# A nanobody against FabZ, change by change

We start with a nanobody that lies across several strands and neighbouring loops of its target, the FabZ form of bacterial 3-hydroxyacyl-[acyl-carrier-protein] dehydratase.

Here is the target: MNREALKRIMPHREPMLLLDEAVVVNETTAHATVRLRGDEFFLQGHFPGNPVLPGVIQCEMMAQACAVLLGEGGKKIPYFTGIREAKFRAPIRPGDLLKIEAVLTRTRAPFYFAKAQIRVANRLAAEAEISFALMEDT

And here is the starting nanobody: QWQLVESGGGLVQAGGSLRLSCTASGFIFSEYWMGWYRQTAGNEREWVAFIDPYGIPLYADSVKGRFTISRDNAKNTVYLQMNSLKPEDTAVYYCAAFSVTDQTLSWGQGTPVTVSS

Computed backbone of the complex, before any changes:
Amino acid sequence: MNREALKRIMPHREPMLLLDEAVVVNETTAHATVRLRGDEFFLQGHFPGNPVLPGVIQCEMMAQACAVLLGEGGKKIPYFTGIREAKFRAPIRPGDLLKIEAVLTRTRAPFYFAKAQIRVANRLAAEAEISFALMEDT
Amino acid sequence: QWQLVESGGGLVQAGGSLRLSCTASGFIFSEYWMGWYRQTAGNEREWVAFIDPYGIPLYADSVKGRFTISRDNAKNTVYLQMNSLKPEDTAVYYCAAFSVTDQTLSWGQGTPVTVSS
């Protein structure tokens, strides 16, 4: 799925649709990719002369990978209920290709729990435990 | 210590209404997502409705438009107004509390609801 296909299954839109591509591997696992270009809004001022992907944006990317698994044509809004055990193990910089894996670990609707990670060149750069609820649009 | 006590269940004819209540004790009620699950014999519990700490509700598709959830933080009570009841709504209804801090669900003993045709 490219960005246009993702818009059909997720409510996110530019500039907050952060994933470039995604695939559903099975009922519990999604993979996504992001090519970090360097001109993205969240790199402006973070940091002058030393652009580094903000940790909170890494968490959002991981959460969007989770939402790929639970897309219902963009009808439901994913709402964070928690981010736990977030670890940022290596800086991520313009030019990096981010490979994101999201795995649902527990489902008790309307609450969902996942583990996610970001790899760059096969090195683990970030990981977190994510929980969220799927809310009605209005 | 921690308790969720449901009330208001019973027998009602199809098309009728019931109001369920759940009173909580032993925790800071205003910080929890409060809600309801239901269970029929031989099936897993399914969620019905939840209301966040600020009073924003969400509903399962099967009850949207017929059921209304509300909360009274001063009384540590969550309510489920069930209108236009159908025989398919027959279940044991469980009050539930979701802790954002622990990311856990807790629920009470349940209150049976029977909708006769």
């Amino acid at each position: 799925m490219n960005r246009e296909a993702l818009k059909r299954i997720m409510p996110h839109r530019e500039p907050m649709l952060l994933l470039d591509e995604a695939v559903v591997v099975n009922e519990t696992t999604a993979h996504a990719t992001v090519r970090l270009r360097g001109d993205e809004f969240f790199l402006q001022g973070h940091f002058p002369g030393n652009p580094v992907l903000p940790g909170v944006i890494q968490c959002e990317m991981m959460a969007q990978a989770c939402a790929v698994l639970l897309g219902e044509g963009g009808k439901k809004i994913p709402y964070f209920t928690g981010i736990r055990e977030a670890k940022f193990r290596a800086p991520i910089r313009p030019g990096d290709l981010l490979k994101i894996e999201a795995v649902l670990t527990r489902t008790r609707a309307p609450f969902y729990f996942a583990k996610a990670q970001i790899r760059v060149a096969n090195r683990l750069a970030a990981e977190a435990e994510i929980s969220f609820a799927l809310m009605e649009d209005t | 210590q921690w308790q969720l006590v449901e009330s208001g269940g019973g027998l009602v004819q199809a098309g009728g209404s019931l109001r369920l209540s759940c009173t909580a004790s032993g925790f800071i009620f205003s910080e929890y997502w409060m809600g309801w699950y239901r269970q029929t014999a031989g099936n897993e519990r399914e969620w019905v409705a939840f209301i966040d700490p600020y009073g924003i509700p969400l509903y399962a598709d099967s009850v949207k438009g017929r059921f209304t959830i509300s909360r009274d933080n001063a009384k540590n009570t969550v309510y489920l107004q069930m209108n236009s009841l159908k025989p398919e709504d027959t279940a044991v209804y469980y009050c539930a509390a979701f802790s954002v801090t622990d990311q856990t669900l807790s629920w009470g003993q349940g209150t049976p609801v029977t909708v006769s045709s």

Residues are numbered sequentially along each chain, without an antibody scheme. The binder's Trp33 in CDR1, Phe50 in CDR2, and Phe98 and Leu105 in CDR3 gather around the target's Phe111. The framework joins in: Tyr37 hydrogen-bonds to the backbone of target Ala109, Trp47 rests on target Ala109 and Pro110, and Asp61 and Lys64 form salt bridges with target Lys76 and Glu136, respectively.

All the structures and binding effects we will discuss are computed rather than measured, and they may be mistaken. Each trial is compared with the best design so far, which we call the parent.

## Trial 1: Y59G and F98R

We begin with Y59G in CDR2 and F98R in CDR3, and the modelled interface deteriorates sharply. In the parent, Tyr59 only grazes target Glu136, while Phe98 lies against target Thr81, Phe111 and Phe113. The variant cannot be placed with confidence, so we have no new contacts to inspect. A charge among aromatic rings could be costly, and glycine could loosen the backbone, but we cannot separate these effects.

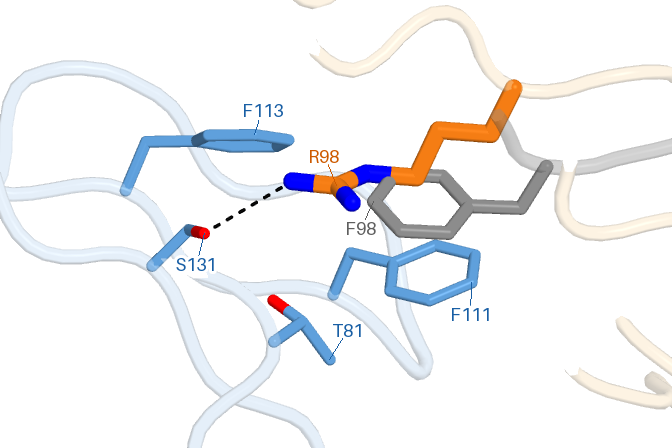
F98R is shown with target Thr81, Phe111, Phe113 and Ser131; in all close-ups the old side chain is gray, the new one orange and the target's residues blue. In every panel, a dashed line is a polar contact in that particular model; the discussion ignores those that don't recur across predictions.

## Trial 2: W33I

W33I is expected to reduce affinity greatly. The parent's tryptophan spreads from CDR1 over target Tyr79, Thr81, Phe111, Ala133 and Met135, and with isoleucine no reliable binding arrangement emerges. Isoleucine is hydrophobic too, so what is missing is probably the broad, flat ring.

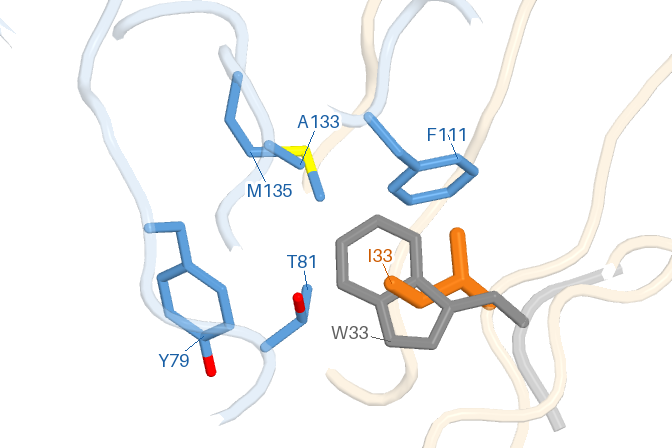
W33I appears among target Tyr79, Thr81, Phe111, Ala133 and Met135.

## Trial 3: W33V

With W33V, the modelled interaction gets much weaker. Again the nanobody's placement is uncertain. Valine is smaller still than isoleucine and presumably cannot span the patch from target Tyr79 to Met135. We keep the starting design.

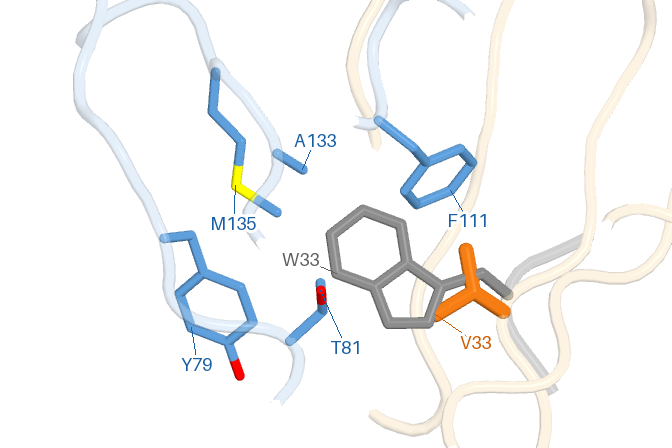
W33V is drawn with target Tyr79, Thr81, Phe111, Ala133 and Met135.

## Trial 4: Q103W

Now take Q103W in CDR3: the modelled interface improves. Glutamine touches target Arg84 and Phe113, hydrogen-bonds to target Ser131 and has a backbone hydrogen bond with target Arg106. Tryptophan preserves all of this and also reaches the target's Gly82, Ile83, Glu129 and Ile130. The indole seems to suit these strands because it covers more surface while still offering a hydrogen-bond donor. Although binder Lys64 loses its packing against target Glu136, this design becomes the parent.

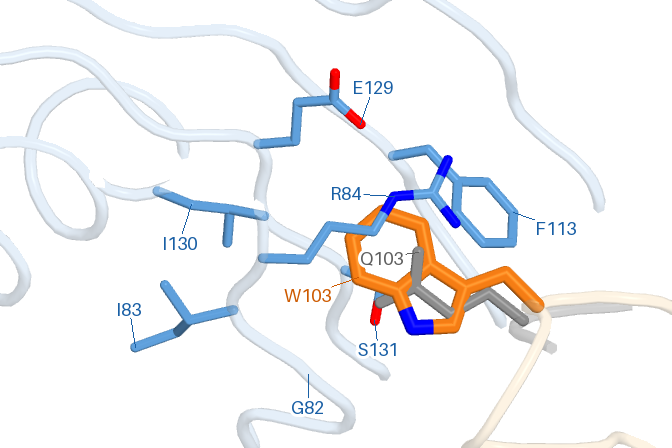
Q103W is seen against target Gly82, Ile83, Arg84, Phe113, Glu129, Ile130 and Ser131.

## Trial 5: F98L

F98L, also in CDR3, makes the modelled interaction weaker. Leucine still meets target Phe111 and Phe113 but no longer reaches Thr81. Elsewhere, binder Trp33 loses target Met135, binder Leu105 loses target Phe111, and binder Lys64 gives up its salt bridge. The ring may therefore help seat its neighbours, and Phe98 stays.

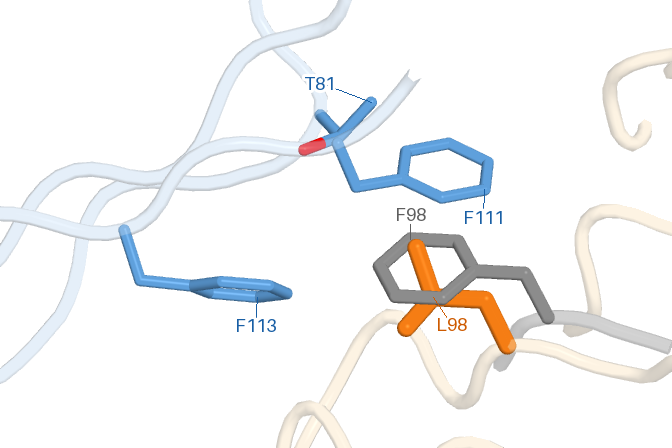
F98L is shown beside target Thr81, Phe111 and Phe113.

## Trial 6: P53L and L58T

Together, the CDR2 changes P53L and L58T are expected to enhance affinity. Position 53 has no consistent contact with the target before or after. At 58, threonine keeps leucine's contacts with target Pro110 and Met135 and adds a hydrogen bond to the backbone of Leu134. Next door, binder Tyr59 gains backbone hydrogen bonds with target Lys76 and Glu136.

The charges shift too: binder Asp61 is no longer close to target Glu136, but binder Lys64 now approaches target Lys76, trading one like-charge pairing for another. The new hydroxyl is a tempting explanation, though the trial does not isolate it. Both changes pass into the parent.

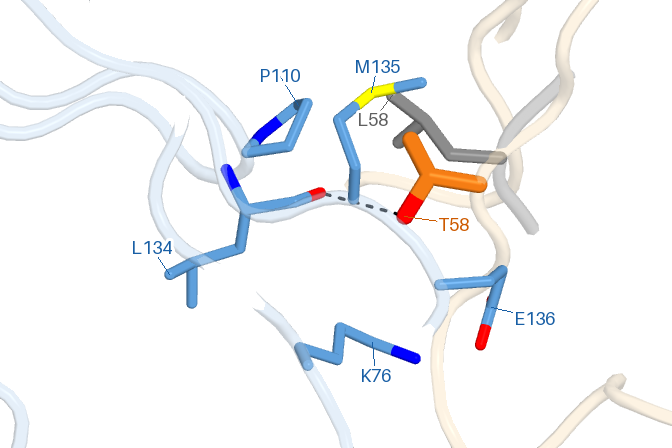
L58T appears with target Lys76, Pro110, Leu134, Met135 and Glu136.

## Trial 7: F50V and I56Q

Staying in CDR2, F50V with I56Q leaves predicted affinity about the same. Valine touches target Pro110 and Phe111, as phenylalanine does. Glutamine only brushes target Met135, where isoleucine rests against it. Meanwhile binder Asp52 picks up target Met135 and binder Thr58 settles against target Leu134, which may compensate. Neither change is carried forward.

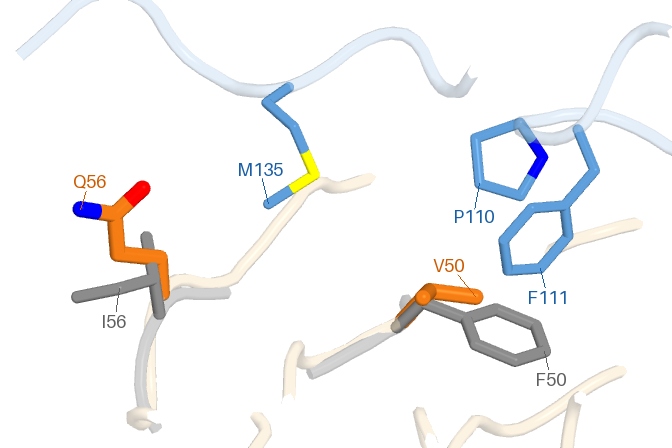
F50V and I56Q are drawn with target Pro110, Phe111 and Met135.

## Trial 8: P57R and T58I

When P57R is combined with T58I, the modelled interface deteriorates. Binder position 57 is marginal either way: proline skims target Met135 and Glu136, and arginine skims target Thr138. Ile58 still contacts target Pro110 and Met135, but it has no hydroxyl for the backbone of Leu134. Binder Tyr59 also loses its backbone hydrogen bonds, and binder Asp61 is again near target Glu136, although binder Trp33 regains target Tyr79. This fits a useful polar role for Thr58, with the caution that the arginine may share the blame.

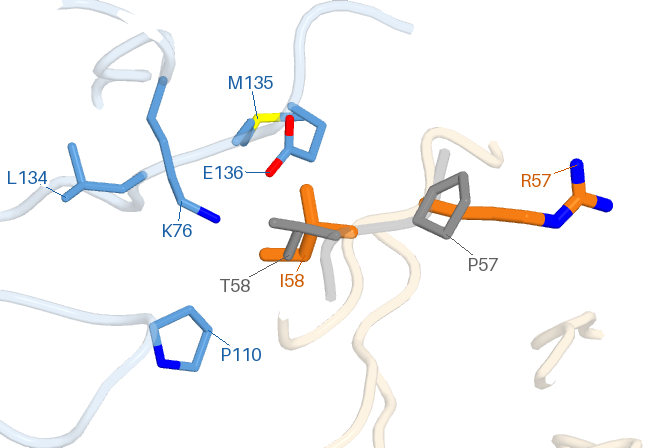
T58I and P57R are shown with target Lys76, Pro110, Leu134, Met135 and Glu136.

## Trial 9: I56N

I56N makes little difference to the modelled interaction. Isoleucine's contact with target Met135 fades to a light touch with asparagine, while binder Tyr59 comes to rest on target Glu136. Position 56 apparently tolerates a polar side chain, but the parent keeps isoleucine.

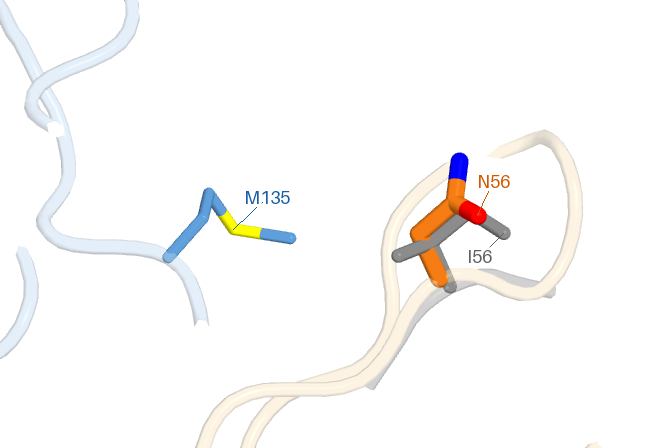
I56N is seen next to target Met135.

## Trial 10: W103Q

The reversal W103Q is expected to reduce affinity. Glutamine holds on to target Phe113 and the hydrogen bonds with Arg106 and Ser131, and even adds one to the backbone of target Thr81. But it gives up the packing across target Gly82 to Arg84 and Glu129 to Ser131. Coverage seems to be worth more here than the extra hydrogen bond, so Trp103 remains.

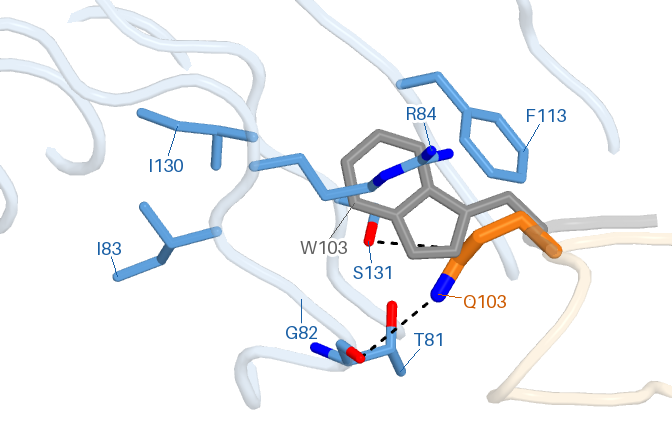
W103Q appears with target Thr81, Gly82, Ile83, Arg84, Phe113, Ile130 and Ser131.

## Trial 11: F50L

With F50L, the modelled interface deteriorates markedly. Leucine retains the ring's partners, target Pro110 and Phe111, and adds Met135. The losses are nearby: binder Ile56 leaves target Met135, and binder Thr58 loses both target Pro110 and its hydrogen bond to Leu134. Perhaps leucine's shape disturbs how CDR2 sits. Losing the ring cannot be the whole story, since valine is tolerated alongside I56Q.

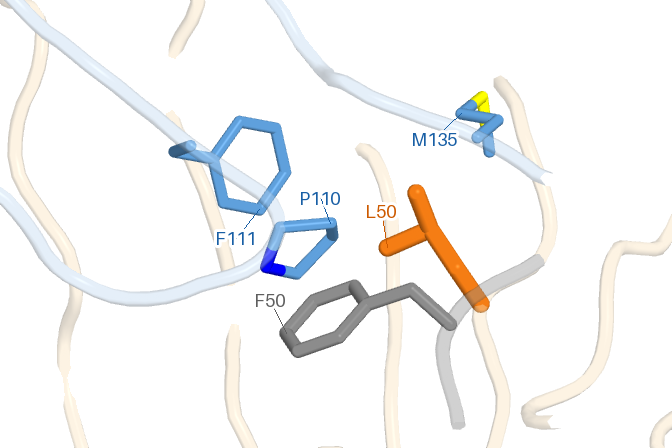
F50L is drawn beside target Pro110, Phe111 and Met135.

## Trial 12: L105I

Back in CDR3, L105I is expected to leave affinity essentially unchanged. Leucine touches target Arg108 and Phe111, whereas isoleucine touches only Arg108. That suggests leucine's contact with the ring contributes little. The parent stands.

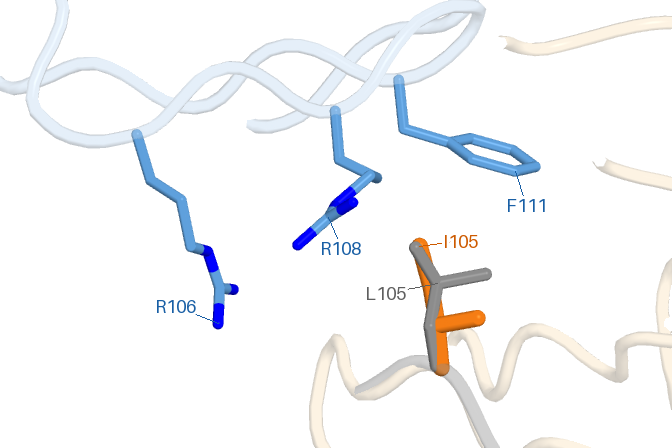
L105I is shown with target Arg106, Arg108 and Phe111.

## Trial 13: D52F

The modelled interaction gets weaker with D52F in CDR2. Aspartate just reaches target Met135, and phenylalanine finds no lasting partner on the target. Binder Leu105 also loses target Phe111, but the same loss is harmless in the previous trial, so the contacts do not really explain this result.

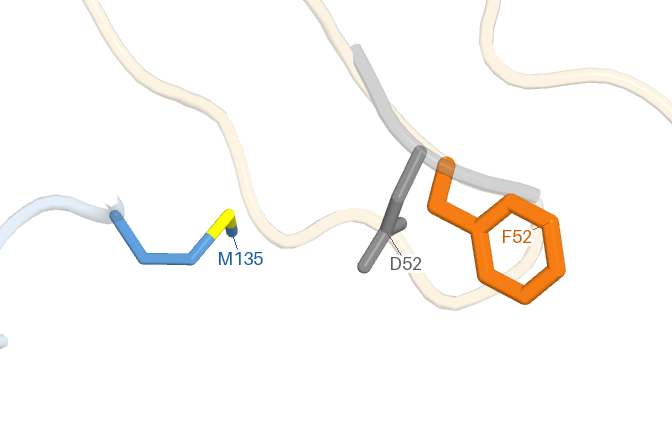
D52F appears with target Met135.

## Trial 14: V100I

After V100I in CDR3, the modelled interface is much as before. Both side chains make only glancing contact with target Thr81, so the extra carbon seems to have nothing to fill. Valine stays.

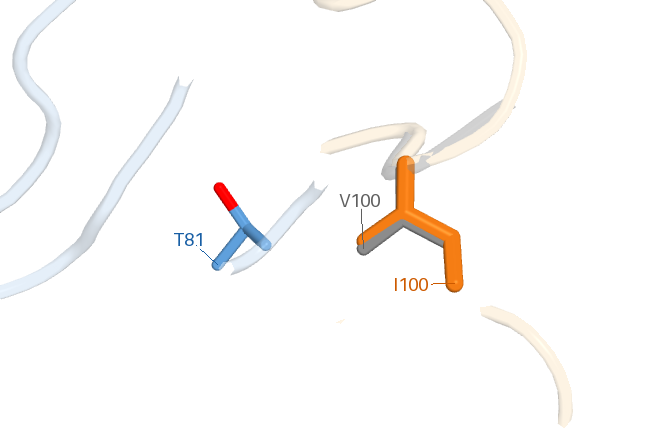
V100I is seen with target Thr81.

## Trial 15: F50I

F50I is expected to reduce affinity substantially. Isoleucine still meets target Pro110 and Phe111, but binder Tyr59 loses its backbone hydrogen bond with target Glu136, and binder Leu105 slips off target Phe111. As with leucine, the disturbance shows up elsewhere in the interface. Why valine with I56Q escapes a penalty is not clear from the contacts. We keep Phe50.

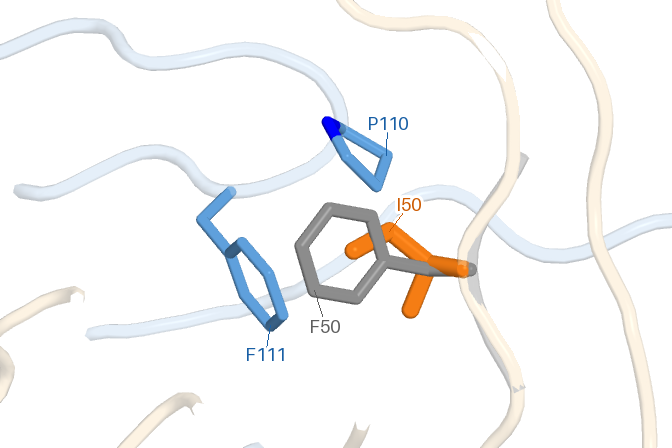
F50I is drawn against target Pro110 and Phe111.

## Trial 16: L105F

With L105F, the modelled interaction gets stronger. Phenylalanine keeps leucine's contacts with target Arg108 and Phe111 and extends to Arg106 and Phe113. A flat ring plausibly suits this mix of aromatic rings and long arginine side chains better than leucine or isoleucine does. Binder Phe98 loses touch with target Thr81, but the change is kept.

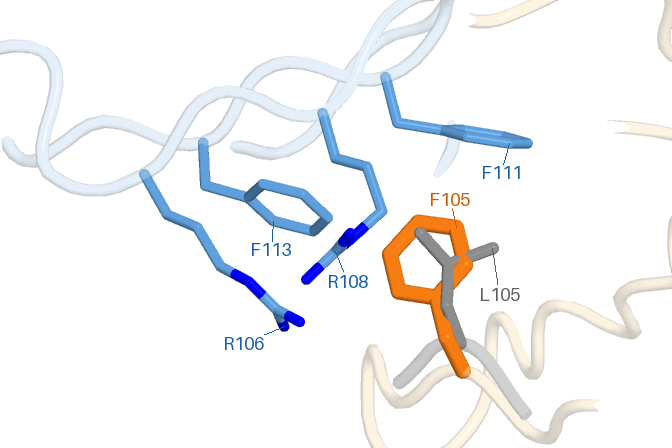
L105F is shown among target Arg106, Arg108, Phe111 and Phe113.

## P53L, L58T, Q103W and L105F together

The best design overall carries these four changes. Its modelled interface is greatly improved over the start and is predicted with confidence.

Here is its sequence: QWQLVESGGGLVQAGGSLRLSCTASGFIFSEYWMGWYRQTAGNEREWVAFIDLYGIPTYADSVKGRFTISRDNAKNTVYLQMNSLKPEDTAVYYCAAFSVTDWTFSWGQGTPVTVSS

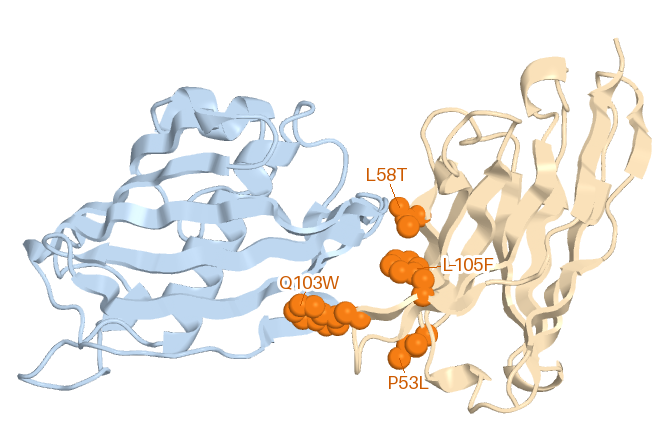
The whole final complex has the target in pale blue and the binder in pale orange, with side chains that differ from the start as orange spheres.

So what does this target want? The predictions favor aromatic side chains around its Phe111 and Phe113, supplied by the binder's Trp33, Phe50, Phe98 and Phe105. At binder position 103 they favor tryptophan, which covers the adjacent strands and still hydrogen-bonds to target Ser131. Framework Tyr37 and Trp47 hold the target's loop around Ala109, though neither is varied here.

Near target Leu134, the predictions favor a small hydrogen-bonding residue, threonine, at binder position 58, along with backbone bonds from binder Tyr59. That evidence comes only from paired changes. Binder positions 56 and 100 tolerate the substitutions tried, without predicted gain.

What they argue against is shrinking the binder's Trp33, Phe98 or Trp103, putting leucine or isoleucine at position 50, and adding a ring at position 52, where it finds nothing to rest on.